The target is a bacterial DUF86 domain-containing protein.

Target sequence: MSKHDYRVTLRQIEEYAGRAQEICAGKTLDELVGDWQATLALERALEILGEAVKRLPNDLRNRYTQVEWRAIAGMRDRLIHGYDSIKHEILWNAVHEQLPTLQVTIQQMLDDLESDDTR

Starting binder sequence: SEERKRELRRELLRALTIAAFLMGDQEVSEEDKEALQYVIEVVMDPDASEEEYEKAIEIAEKLIEEYRQ

This is the structural model for those sequences.
Amino acid sequence: MSKHDYRVTLRQIEEYAGRAQEICAGKTLDELVGDWQATLALERALEILGEAVKRLPNDLRNRYTQVEWRAIAGMRDRLIHGYDSIKHEILWNAVHEQLPTLQVTIQQMLDDLESDDTR
Amino acid sequence: SEERKRELRRELLRALTIAAFLMGDQEVSEEDKEALQYVIEVVMDPDASEEEYEKAIEIAEKLIEEYRQ
């Protein structure tokens, strides 16, 4: 996979991290849980985000250790599937605790790739 | 105190979130699934004690260390 290929993946990660944060923006946990359309959109956005992270090369991810890449890649409800009452609190917490660092880091990665291109 | 319990719950939820996602991407033993279940039950228990929160945090942190590898 070329550098240009994982630029596309980085932009997908940025987009879906942004959508997840936008869905939660200005809401309390109770407001999110009470909005079934928002919860479904959040679940889908985080699933797409996790799959996109899996497509990044490990050597690229290993250069930005401030992000919990394996946790983000595992944003699926496989183990929490049977715990629906806590699931949305976990997803809401992920948006607030994981995604800000991810977004800053993705922008740094995109900036670093642009600098490398001019060399 | 109630303030201390709220702080412990936030810390526990943060650890639970990381552990659940790490374990969701990997093969997980039945023993570790049971440990995660205990952590989830403490988070969901409105009457959980400070000691229960502290124990659950320790368990969640051990799961994180195990599955971060």

All structures and binding effects here are computed predictions, not experimental measurements.

## Candidate 1: Leu13Met + Leu22Met

In the binder's first helix, Leu13 rests against target Glu89 and Asn93, and Leu22 against target Arg70 and Ala71. Note that the pair improves predicted affinity over the starting design. Met13 keeps Glu89 and trades Asn93 for Ile90, while Met22 retains the same partners. Flexible methionine may reach the nonpolar Ile90 more easily, though neither substitution is tested alone. This candidate becomes the template, the best design so far, on which further substitutions are made.

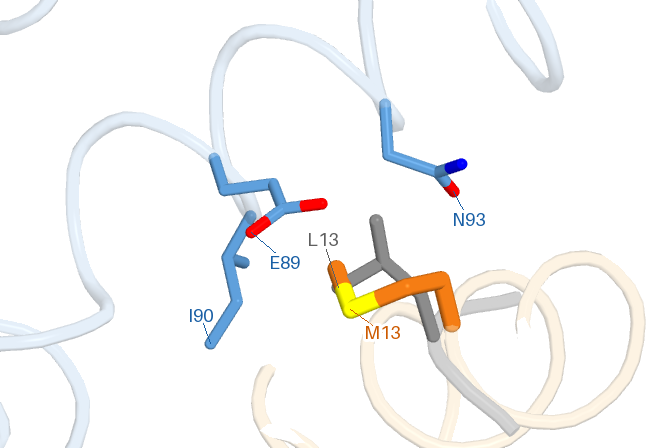
Leu13Met near target Glu89, Ile90 and Asn93, with the old side chain gray, the new one orange and target residues blue. These views use one predicted model apiece and draw its polar contacts as dashes; the text counts only contacts that most of the models share.

## Candidate 2: Val43Ala + Arg68Met

Binder Val43, in the second helix, lies against target Ile86, and binder Arg68, in the third, forms a salt bridge with target Glu68. The prediction flags this pair as probably looser than the template. Ala43 only grazes Ile86, and Met68 replaces the bridge with a backbone hydrogen bond to target Arg70. Binder Met22 loses Arg70, while Lys33 gains target Leu79. Reduced nonpolar cover and the missing charge pair could both contribute.

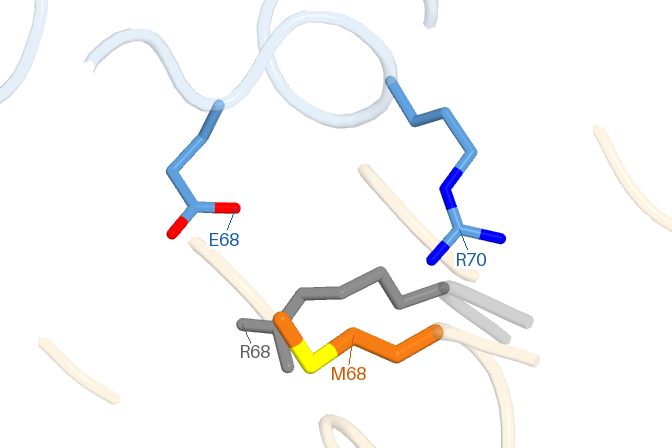
Arg68Met beside target Glu68 and Arg70.

## Candidate 3: Val43Glu + Met44Asn

Binder Val43 and Met44 both cover Ile86 in a target loop. Were the binder to take on these substitutions, the expected result would be a large loss of binding. No reliable placement emerges, so new contacts cannot be read. Charged and polar groups are probably poor partners for the isoleucine's hydrocarbon side chain.

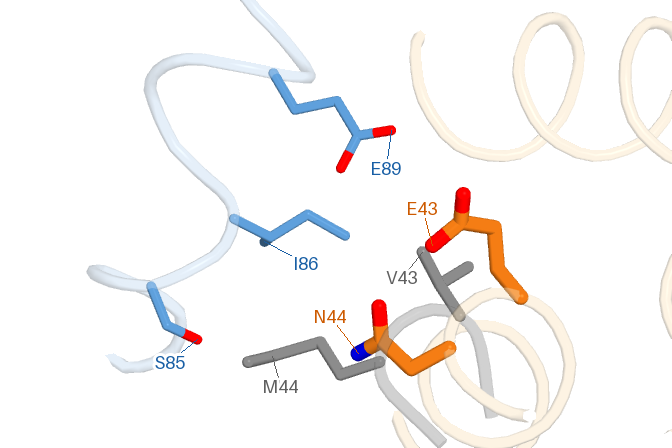
Val43Glu + Met44Asn near target Ser85, Ile86 and Glu89.

## Candidate 4: Arg14Glu + Ala20Glu + Leu36Val

Binder Arg14 forms a salt bridge with target Glu97, Ala20 brushes target Leu79 and Ile80, and Leu36 leans on Leu79. This set sharply weakens predicted affinity, leaving the binding geometry uncertain. Glu14 could repel Glu97, Glu20 would bring charge to a nonpolar patch, and Val36 has less reach. Their effects cannot be separated.

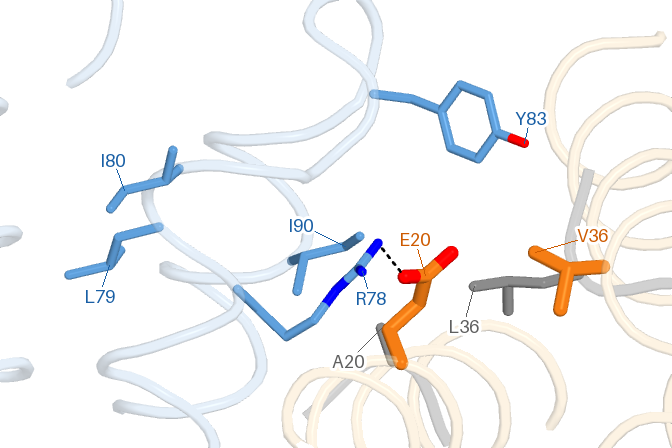
Ala20Glu + Leu36Val near target Leu79, Ile80 and Tyr83.

## Candidate 5: Phe21Arg + Ile40Val

Binder Phe21 sits in a pocket of target Ala71, Gly74, Met75, Ile90, Leu91 and Ala94, while Ile40 meets target Tyr83. The pair is flagged as probably far looser than the template, with no dependable modelled arrangement. Burying arginine's charge among nonpolar residues is the likelier cost, although shortening residue 40 may add to it.

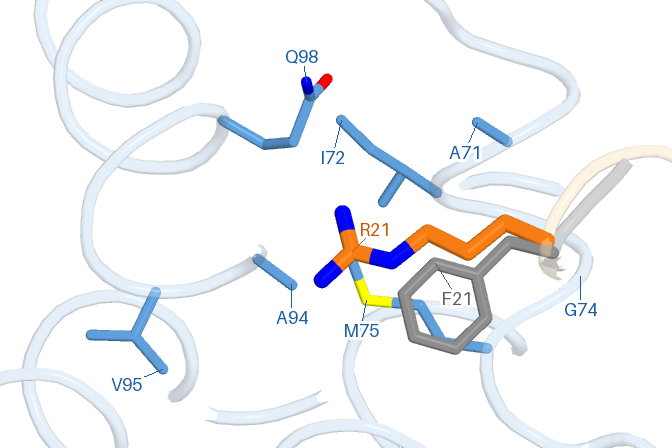
Phe21Arg, laid onto the template's pose, near target Ala71, Gly74, Met75 and Ala94.

## Candidate 6: Phe21Leu + Tyr67Pro

Binder Phe21 fills that pocket, and Tyr67, in the third helix, has a backbone hydrogen bond with target Arg70. With both substitutions, the expected result is essentially no change in binding, and the template stays. Leu21 keeps target Ala71, Met75 and Ile90 but loses the rest of the pocket. Pro67 makes no lasting contact, and binder Arg68 loses its salt bridge. Leucine apparently preserves enough nonpolar contact, and the third helix's polar links seem dispensable here.

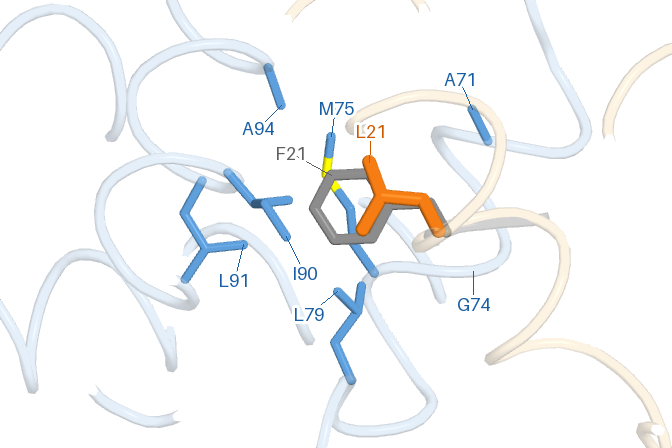
Phe21Leu among target Ala71, Met75, Ile90 and Ala94.

## Candidate 7: Phe21His + Tyr67Asp

The substitutions again replace binder Phe21 in the pocket and Tyr67 beside target Arg70. Predicted affinity falls steeply, and the binder has no well-defined position. Histidine keeps a ring, but its polar nitrogens may lack partners in the pocket. Asp67 could also contribute, perhaps by adding negative charge near target Glu68.

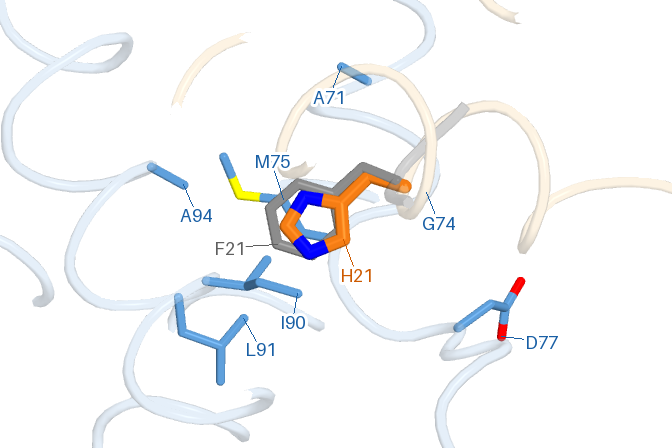
Phe21His near target Ala71, Gly74, Met75 and Ile90.

## Candidate 8: Phe21Met + Val43Phe + Arg68Thr

Binder Phe21 occupies the pocket, Val43 touches target Ile86, and Arg68 pairs with target Glu68. The model flags this set as probably much looser than the template and cannot place it reliably. Methionine is nonpolar, like the tolerated leucine, so polarity at position 21 is an unlikely explanation. Its shape, crowding by Phe43 or removal of the salt bridge could each matter.

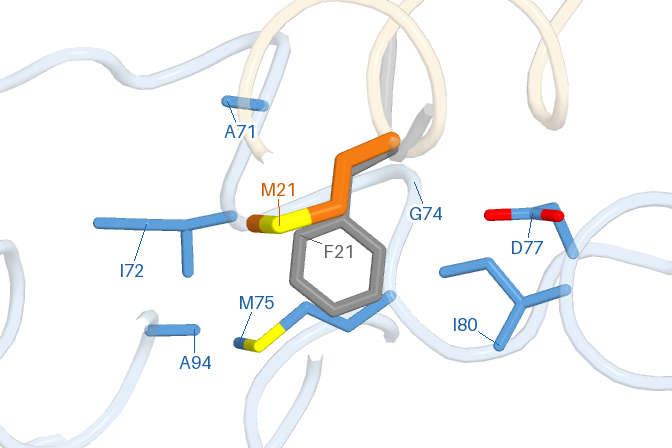
Phe21Met near target Ala71, Gly74, Met75 and Ala94.

## Candidate 9: Leu16Lys + Ile18Met

On the first helix, binder Leu16 contacts target Ile90 and Ile18 contacts target Gln98. Adopting this pair would bring a large predicted loss of binding. No trustworthy complex emerges. Lysine's charge beside the nonpolar Ile90 is a plausible cause, though the milder change to Met18 cannot be cleared.

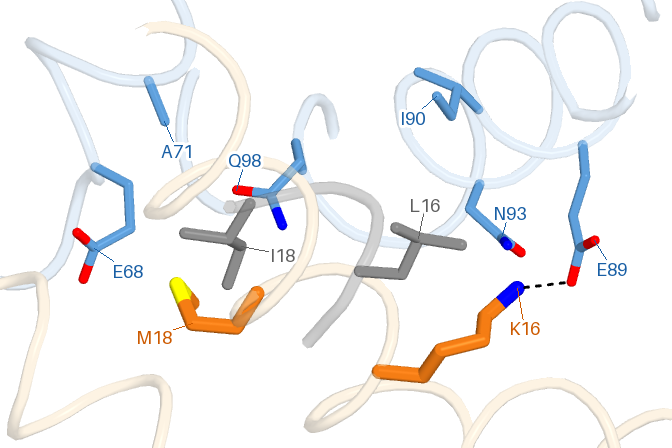
Leu16Lys + Ile18Met near target Ile90, Asn93 and Gln98.

## Candidate 10: Thr17Lys + Phe21Tyr + Met22Phe

Binder Thr17 nestles against target Ile90 and Ala94 and hydrogen-bonds to Asn93. Binder Phe21 holds the pocket, and Met22 lies along target Arg70 and Ala71. Together the substitutions greatly weaken predicted affinity, and the docking becomes uncertain. Every side chain grows, which may crowd a close helix contact, while lysine's charge and tyrosine's hydroxyl could end up buried.

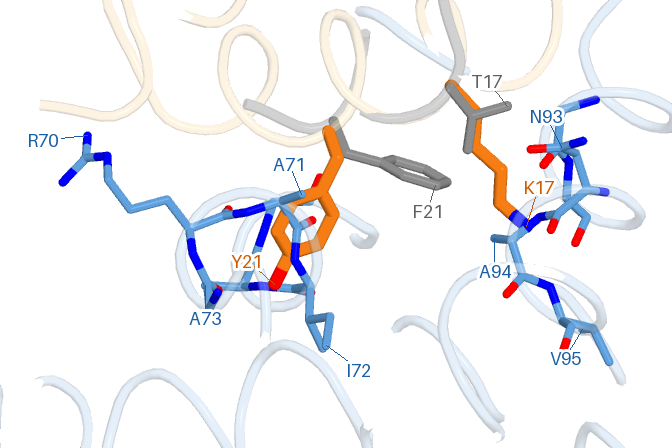
Thr17Lys + Phe21Tyr, laid onto the template's pose, near target Ala71, Ile90, Asn93 and Ala94.

## Candidate 11: Asp25Tyr + Ile40Leu + Arg68Gln

Binder Asp25 forms a salt bridge with target Lys54 but also sits near the like charge of target Asp77. Binder Ile40 meets target Tyr83, and Arg68 pairs with target Glu68. This set is predicted to be far looser than the template, without a credible bound arrangement. Removing both salt bridges and adding tyrosine's bulk may outweigh any relief of repulsion. The role of Leu40 is unresolved.

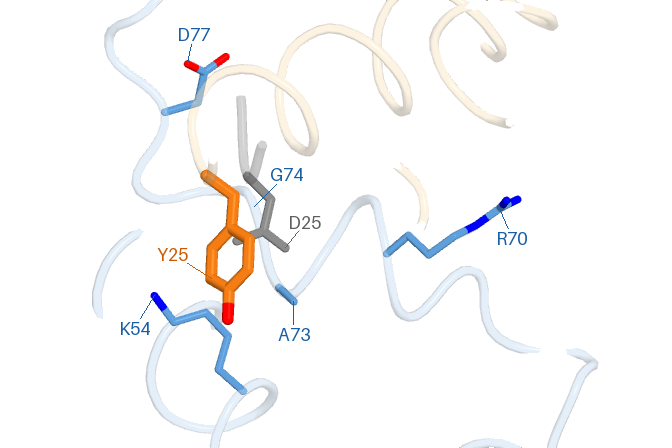
Asp25Tyr near target Lys54, Gly74 and Asp77.

## Candidate 12: Arg9Tyr + Gln37Asn

Binder Arg9, early in the first helix, forms a salt bridge with target Glu89, while Gln37 only skims target Tyr83. Were the binder to carry this pair, the modelled result would be a loss of binding. Tyr9 hydrogen-bonds to Glu89, and Asn37 settles against Tyr83. Since position 37 gains contact, the likelier cost is exchanging a charge pair for a neutral hydrogen bond.

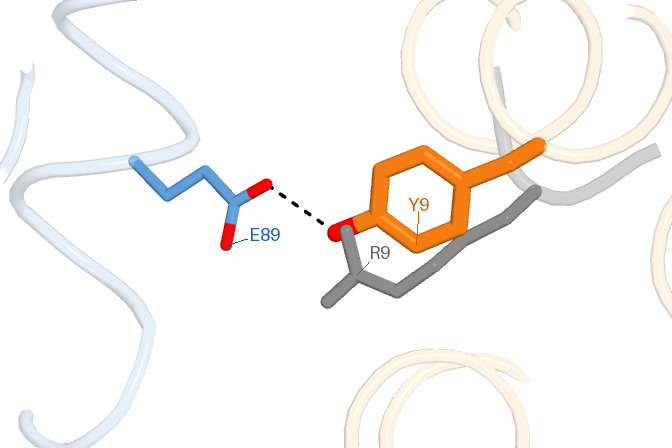
Arg9Tyr beside target Glu89.

## Candidate 13: Gly24Leu + Asp25Asn + Lys33Leu

Binder Gly24 lightly touches target Asp77 and Leu79, Asp25 pairs with target Lys54, and Lys33 has no persistent partner. Note that this set weakens predicted affinity. Leu24 gains contact with target Arg78, Leu79 and Ile80, but Asn25 loses the salt bridge and merely brushes target Gly74. Leu33 grazes target Tyr83, and binder Leu16 loses target Ile90. The added contact apparently fails to repay these losses, and Leu24 may shift the helix.

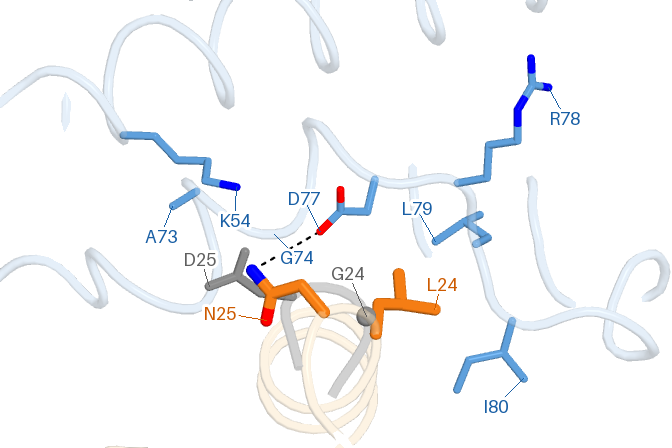
Gly24Leu + Asp25Asn near target Lys54, Arg78, Leu79 and Ile80.

## Candidate 14: Ile18Leu + Gly24Ala + Leu36Phe

Binder Ile18 contacts target Gln98, Gly24 skims target Asp77 and Leu79, and Leu36 rests on Leu79. The prediction flags this set as probably tighter than the template. Leu18 reaches target Glu68 as well as Gln98, Ala24 brushes Gly74 and Asp77, and Phe36 lies against Tyr83. Binder Phe21 gains target Leu79, although Leu16 loses Ile90. Aromatic contact with Tyr83 and alanine's preference for helices may both help. All three substitutions enter the new template.

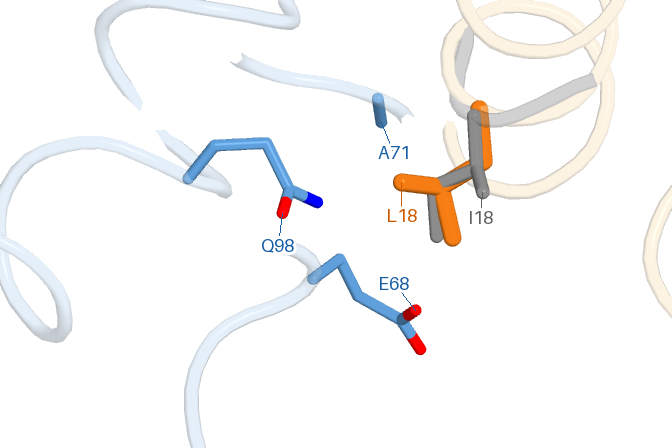
Ile18Leu near target Glu68, Ala71 and Gln98.

## Candidate 15: Ala20Gly + Phe21Pro + Arg68Ile

Binder Ala20 grazes target Leu79, Tyr83 and Ile90. Binder Phe21 now contacts target Ala71, Gly74, Met75, Leu79 and Ile90, and Arg68 pairs with target Glu68. These substitutions would give a large predicted loss of binding. Gly20 loses Ile90, Pro21 loses Leu79 and Ile90, and Ile68 only brushes Glu68 and Arg70. Binder Phe36 and Ile40 gain target Ile80 and Ile86, respectively. Even so, adjacent glycine and proline probably destabilize the helix and underfill the pocket.

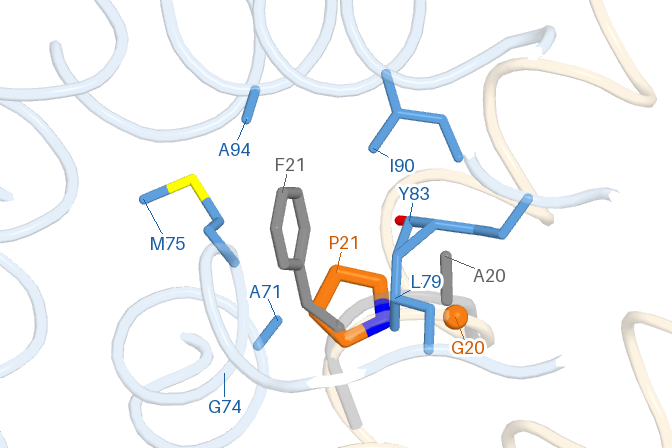
Ala20Gly + Phe21Pro near target Ala71, Met75, Leu79 and Ile90.

## Candidate 16: Arg14Met + Leu16Phe

Binder Arg14 lies against target Glu97 and forms a salt bridge with it, while Leu16 has only slight contact with target Ile86. The pair strongly weakens predicted affinity and leaves the binder's placement unresolved. Methionine cannot supply arginine's charge, and a rigid ring at position 16 may not fit beside Ile86 and Ile90.

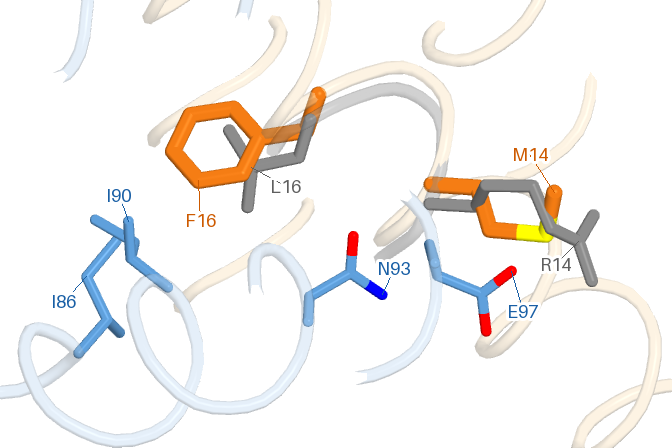
Arg14Met + Leu16Phe near target Ile86, Ile90 and Glu97.

## Candidate 17: Leu16Val + Gln26Glu

Binder Leu16 grazes target Ile86, and Gln26, in the loop after the first helix, lies against target Arg70 and hydrogen-bonds to it. This pair is flagged as probably looser than the template in the model. Val16 contacts Ile90, and Glu26 forms a salt bridge with Arg70. Binder Met23, Ala24 and Asp25 also gain contact with target Leu79, Gly74 and Arg76, respectively. However, binder Thr17, Leu18 and Phe21 lose packing against Asn93, Gln98 and Leu79, in that order. The helix may shift at the expense of its central contacts.

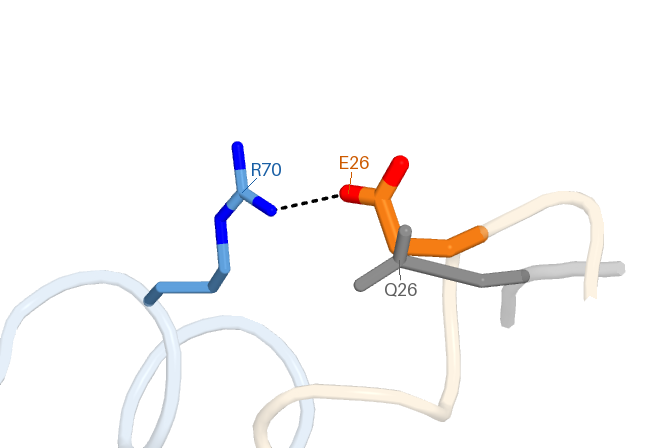
Gln26Glu beside target Arg70.

## Candidate 18: Phe21Trp + Met22Trp + Phe36Leu

Binder Phe21 fills the pocket, Met22 spans target Glu68, Arg70 and Ala71, and Phe36 meets target Tyr83. Were the binder to adopt this set, a large loss of binding would be expected. The complex is too uncertain to assign contacts. Neighboring tryptophans probably overcrowd the surface around Ala71 and Gly74, and Leu36 may give up useful aromatic contact.

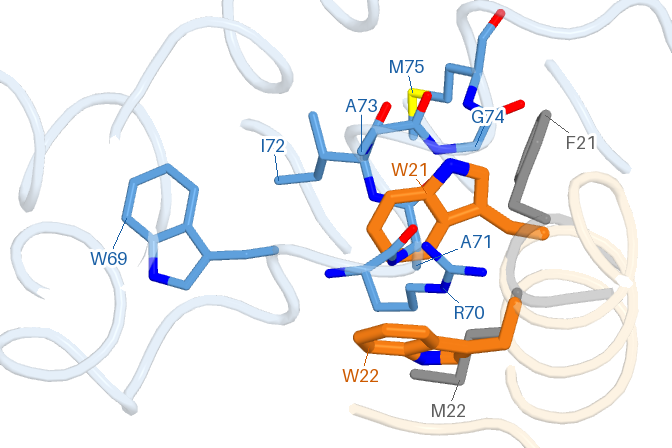
Phe21Trp + Met22Trp, laid onto the template's pose, near target Arg70, Ala71, Gly74 and Met75.

## Candidate 19: Ala20Leu + Met22Leu

Binder Ala20 only just reaches target Leu79, Tyr83 and Ile90, while Met22 contacts target Glu68, Arg70 and Ala71. This pair improves predicted affinity and becomes the template. Leu20 fits against the residues that alanine merely brushed, and Leu22, restored from the start, keeps Arg70 and Ala71. Binder Leu16 regains target Ile90, and Ala24 closes on Gly74 and Asp77. Binder Thr17 loses its hydrogen bond to Asn93, Leu18 loses Gln98, and Phe21 loses Leu79. Filling the nonpolar space at position 20 is the likeliest benefit, though it is not isolated.

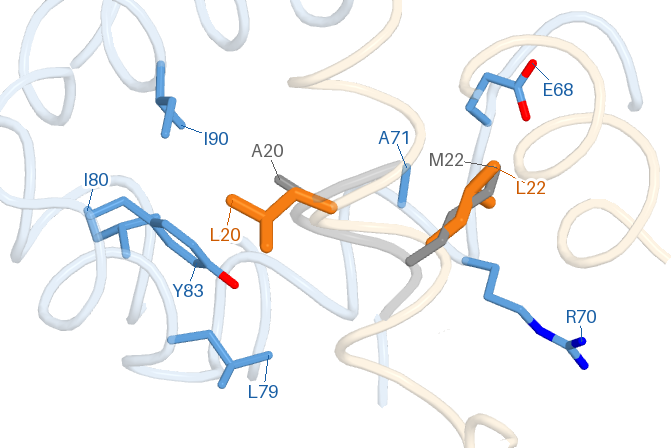
Ala20Leu + Met22Leu near target Arg70, Ala71, Leu79, Tyr83 and Ile90.

## The final design and what the target favors

Candidate 19 is the best design overall, carrying Leu13Met + Ile18Leu + Ala20Leu + Gly24Ala + Leu36Phe. Its interface is confidently modelled, and it is predicted to bind far better than the starting design.

Final binder sequence: SEERKRELRRELMRALTLALFLMADQEVSEEDKEAFQYVIEVVMDPDASEEEYEKAIEIAEKLIEEYRQ

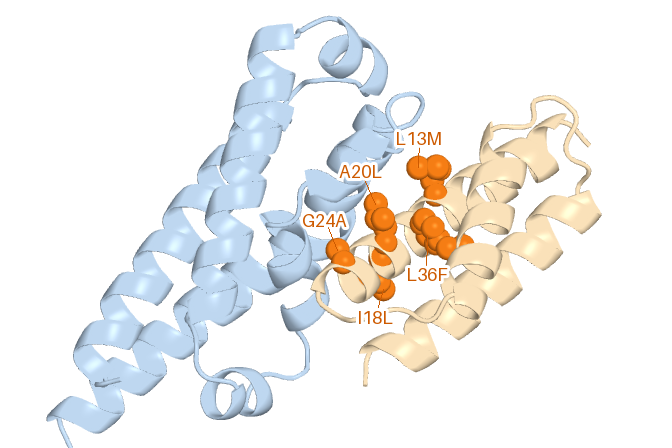
The whole final complex, with the target pale blue, the binder pale orange and side chains that differ from the start shown as orange spheres.

The predictions favor a nonpolar center on the binder's first helix. Phe21 fills the pocket around target Ala71, Gly74, Met75 and Ile90, with leucine the only replacement tolerated in the combinations tried. Leu20 covers target Leu79, Tyr83 and Ile90, while Leu16 and the compact Thr17 also meet Ile90. Met13, Leu18 and leucine or methionine at 22 line the edges, and a small alanine suits position 24. On the second helix, the predictions favor Phe36 and Ile40 against target Tyr83, and nonpolar Val43 and Met44 toward Ile86.

Around this center, they favor complementary polar groups: binder Arg9 with target Glu89, Arg14 near Glu97, Asp25 with Lys54 and Gln26 with Arg70. Binder Arg68 also pairs with target Glu68, although that bridge is lost once without a predicted penalty.

Since every candidate combines substitutions, the warnings for individual positions remain inferences. The predictions disfavor charged or polar groups at binder positions 16, 20, 21, 43 and 44, larger rings at 21 and 22, glycine or proline in the middle of the first helix, and new peripheral contacts that come at the expense of the central fit.